# Mutating a minibinder against methyl-accepting chemotaxis protein I

The target is methyl-accepting chemotaxis protein I from Burkholderiales.

Target sequence: MIDGIAFQTNILALNAAVEAARAGEAGRGFAVVAQEVGALAQRSSTAAREIKLLIDDSTQKVEAGSRLVEQVAATMRESVDGVERVRQLVGEIADVGQSQSDGIGQVQQALAQLDTMTQQNAALVEQLAAAAQSLQGQSVRLREAVAVFRVQAG

Starting binder: NVAEAAENVGEAAEEVGEAAEEFFGSDGFDEDKLEKLLRKTEKFIFSIKVLEKELKKELKALKNA

All structures and binding effects here are computed, and only experiments could confirm them.

## Along the binder's second helix

In which direction, if any, does the binder mutation L34F move binding?

Prediction: Sharply downward. L34 rests against a hydrophobic patch formed by target L68, V69 and V72. With phenylalanine, the binder cannot be placed reliably, so a poorly fitting ring is only a guess at the cause. The starting design remains the incumbent.

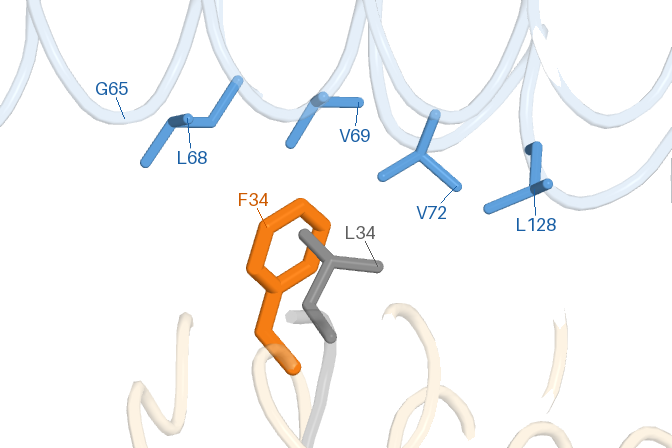
L34F near target L68, V69 and V72, with the old side chain gray, the new one orange and target residues blue. Here and below, any dashes link polar atoms that lie close in one sampled model; some don't hold up in repeat predictions, and the text doesn't count them.

Does the L34A mutant bind more or less avidly than the incumbent?

Prediction: Less avidly, so leucine stays. Alanine reaches target L68 but loses V69 and V72. Farther along, binder L38 and I45 leave target T75, and binder K49 loses its salt bridge to target E78. A methyl group seems too small to seat the helix.

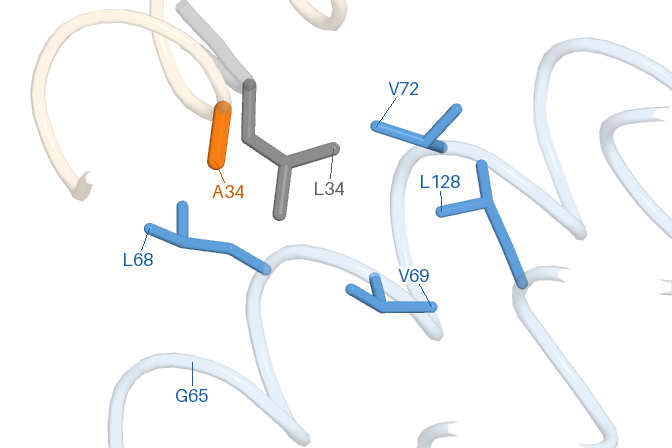
L34A beside target L68, V69 and V72.

How does I45K compare with the incumbent?

Prediction: It probably outperforms it. Midway along the helix, I45 lies against target T75, E78 and S79. Lysine gives up S79, keeps the others and forms a salt bridge with E78, a plausible source of the gain. Contacts also shift elsewhere: the backbone of binder A13 gains a hydrogen bond to target N121, while some packing on target V72, T75 and M76 is lost. This mutant becomes the incumbent.

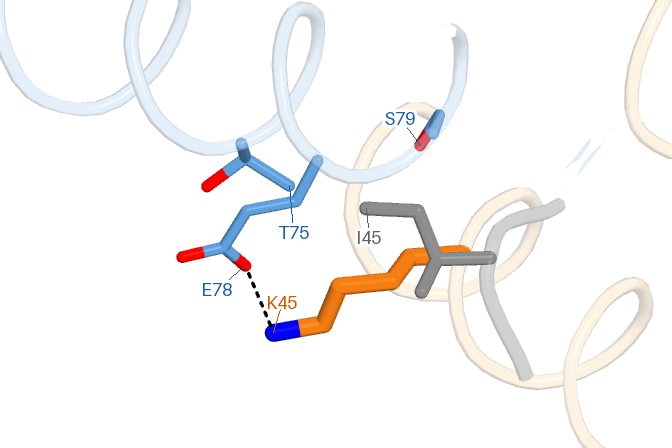
I45K with target T75, E78 and S79.

Which way, if either, does I48L shift binding?

Prediction: Neither way appreciably. A turn beyond binder K45, both isomers cover target S79, G82 and V83, suggesting that either shape fits. Binder V2 loses touch with target V107 at no evident cost. I48 stays.

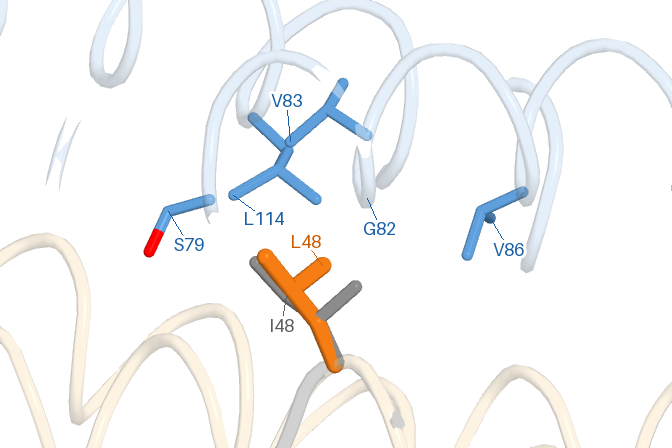
I48L against target S79, G82 and V83.

Is binding tighter or weaker with I48H?

Prediction: Much weaker, and the mutation is dropped. Histidine hydrogen-bonds to target S79 and still meets G82, but loses V83. The bond between binder A13 and target N121 also disappears. The new hydrogen bond probably cannot repay the cost of burying a polar ring where aliphatic side chains fit.

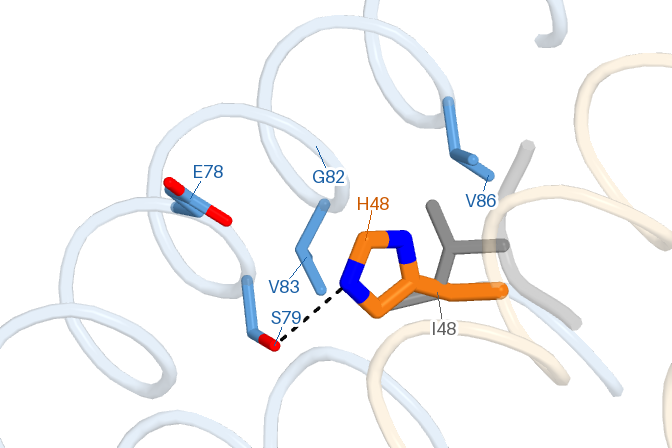
I48H near target S79, G82 and V83.

## The end of the first helix

How does F24L fare against the incumbent?

Prediction: It probably matches it. Binder F24 touches target L124, Q127 and L128, and leucine keeps the hydrophobic partners while losing Q127. The aromatic ring appears dispensable, but without a gain F24 stays.

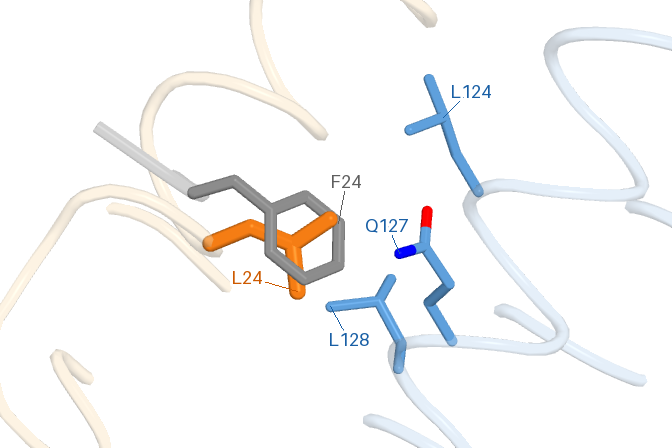
F24L beside target L124, Q127 and L128.

Does F24R send binding up or down?

Prediction: There is no clear change. Arginine still lies against target L124 and L128, presumably through its aliphatic stem, and hydrogen-bonds to Q127. The site may be open enough to keep a charged tip solvated. The incumbent stands.

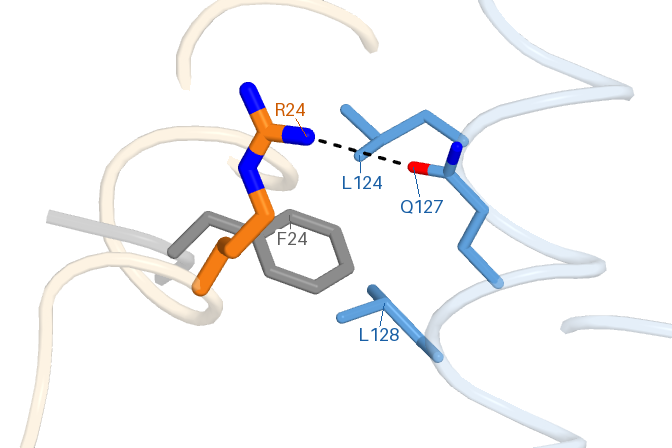
F24R with target L124, Q127 and L128.

## The ends and flank of the second helix

Does the L59K mutant hold the target more or less tightly?

Prediction: About equally tightly. Near the binder's C terminus, lysine preserves leucine's contacts with target E92 and I93 and adds a salt bridge to E92. The cost of desolvating the charges may cancel their attraction. L59 is retained.

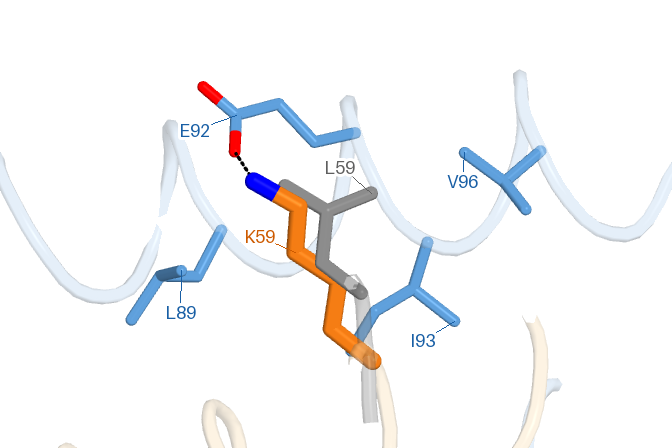
L59K near target E92 and I93.

How does E31R affect the binder's standing?

Prediction: It probably performs like the incumbent. At the start of the helix, E31 leans on target L68, which arginine only grazes, while binder L62 picks up target Q100. Neither charge has a salt-bridge partner on the target, which may explain the indifference. E31 stays.

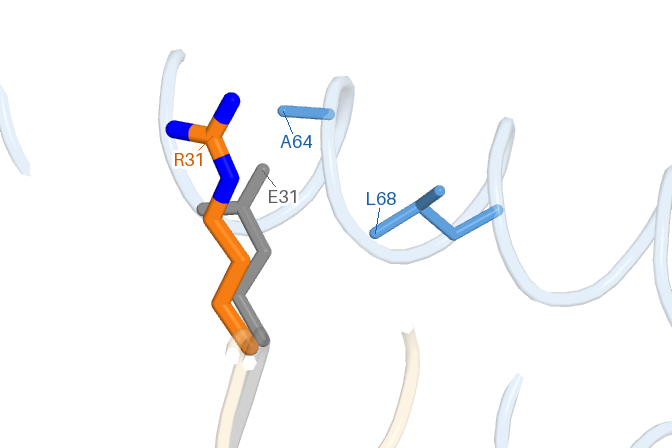
E31R beside target A64 and L68.

With K45 now in the binder, which way does L34F move binding?

Prediction: Steeply downward again. In the incumbent, L34 nestles among target G65, L68, V69 and L128. Phenylalanine keeps L68 and V69 but trades G65 and L128 for V72. Binder F29, in the loop, loses target G65 and L135, and binder A13 loses its bond to target N121. The ring seems to displace its neighbours, and is rejected.

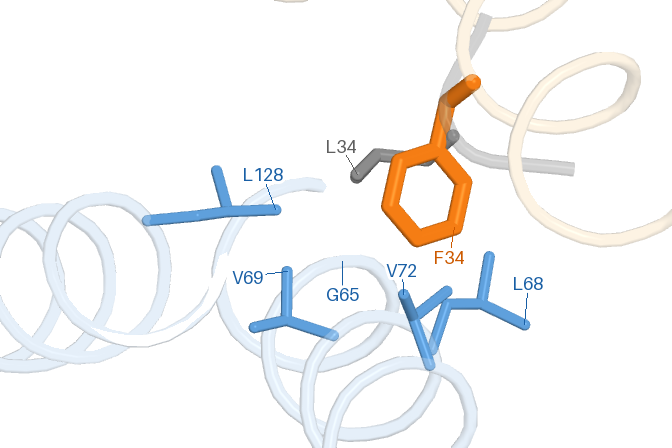
L34F among target G65, L68, V69, V72 and L128.

Is the E42K mutant a more or less avid binder?

Prediction: About as avid. Either side chain at this mid-helix position merely brushes target T75, so its charge probably matters little. The incumbent is unchanged.

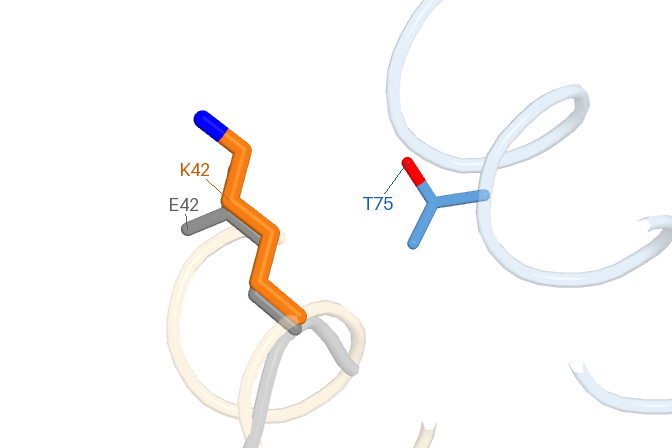
E42K next to target T75.

How does L34Y measure up to the incumbent?

Prediction: It probably falls far short. Tyrosine holds target L68 and V69 but loses G65 and L128, and binder E31 slips off target L68. Taken with phenylalanine and alanine, this suggests a site that needs filling yet cannot accommodate a rigid ring. L34 stays.

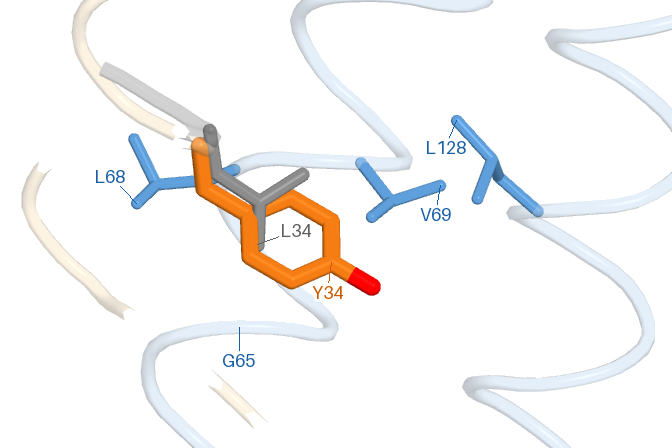
L34Y among target G65, L68, V69 and L128.

## The middle of the first helix

What direction does binding take with G10V?

Prediction: Strongly upward. Binder G10 has no side chain and scarcely reaches target M117, whereas valine settles against target A110 and L114. It probably fills a vacant hydrophobic space, and replacing glycine may also steady the helix. V10 joins K45 in the new incumbent.

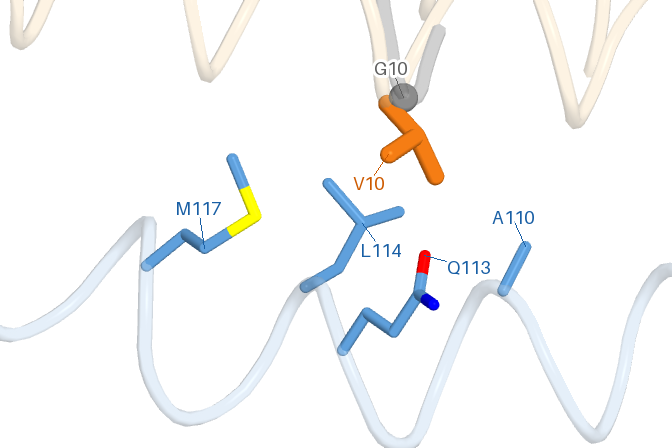
G10V with target A110, Q113, L114 and M117.

Does E14Y strengthen or weaken binding?

Prediction: Binding stays about the same. One turn beyond binder V10, glutamate and tyrosine both rest on target M117. The ring finds no further partner, which may be why its bulk earns nothing. E14 is kept.

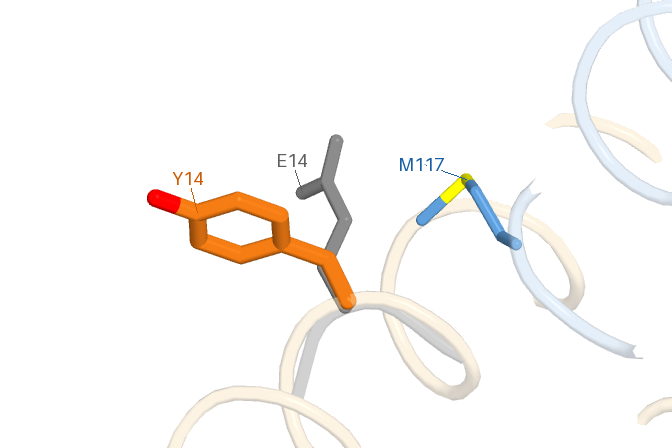
E14Y beside target M117.

## The outer turns of the second helix

How does L59K perform in the binder carrying V10 and K45?

Prediction: It probably ties with the incumbent. Lysine again keeps target E92 and I93 and adds a salt bridge to E92. In both backgrounds, the extra ion pair brings no computed advantage, so L59 remains.

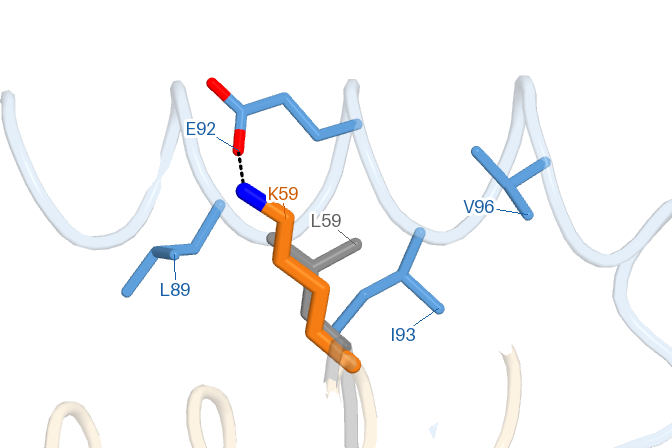
L59K with target L89, E92, I93 and V96.

Does E35V raise or lower binding?

Prediction: It does neither noticeably. Next to binder L34, glutamate already contacts target L68, and valine does the same. A more hydrophobic residue apparently adds little when it reaches nothing new. The mutation is not adopted.

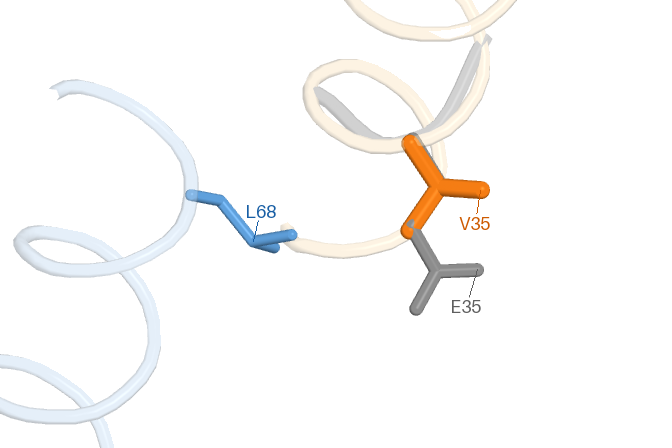
E35V against target L68.

## The whole interface

The best design carries G10V and I45K. It is predicted to bind far better than the start, with a confidently modelled interface.

Final binder: NVAEAAENVVEAAEEVGEAAEEFFGSDGFDEDKLEKLLRKTEKFKFSIKVLEKELKKELKALKNA

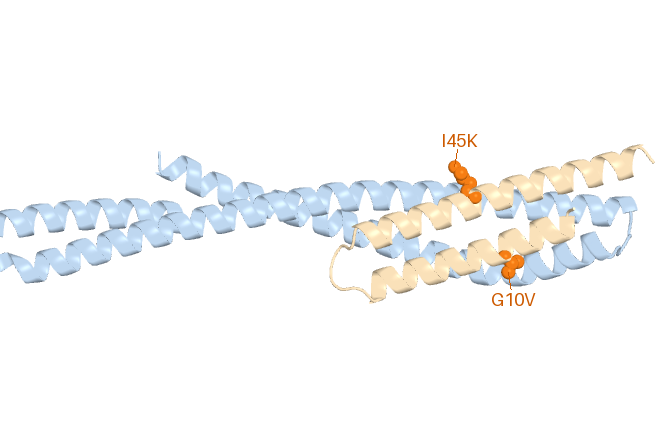
The final complex, with the target pale blue, the binder pale orange and the G10V and I45K side chains as orange spheres.

The predictions favor well-fitted aliphatic side chains along the target's helices. Binder position 10 benefits from valine against target A110 and L114. Position 34 prefers leucine against target G65, L68 and V69, and position 48 takes isoleucine or leucine over target S79, G82 and V83. Binder F29, F44 and L55 extend this hydrophobic face, and binder E52 pairs with target R85, though no mutant tests their importance.

Charge is favored selectively: lysine at binder position 45, opposite target E78, improves predicted binding, while lysine at 59 does not. Binder positions 14, 24, 31, 35 and 42 tolerate the replacements tried without benefiting. The changes to avoid, by these predictions, are an aromatic ring or a side chain as small as alanine at 34, and histidine at 48.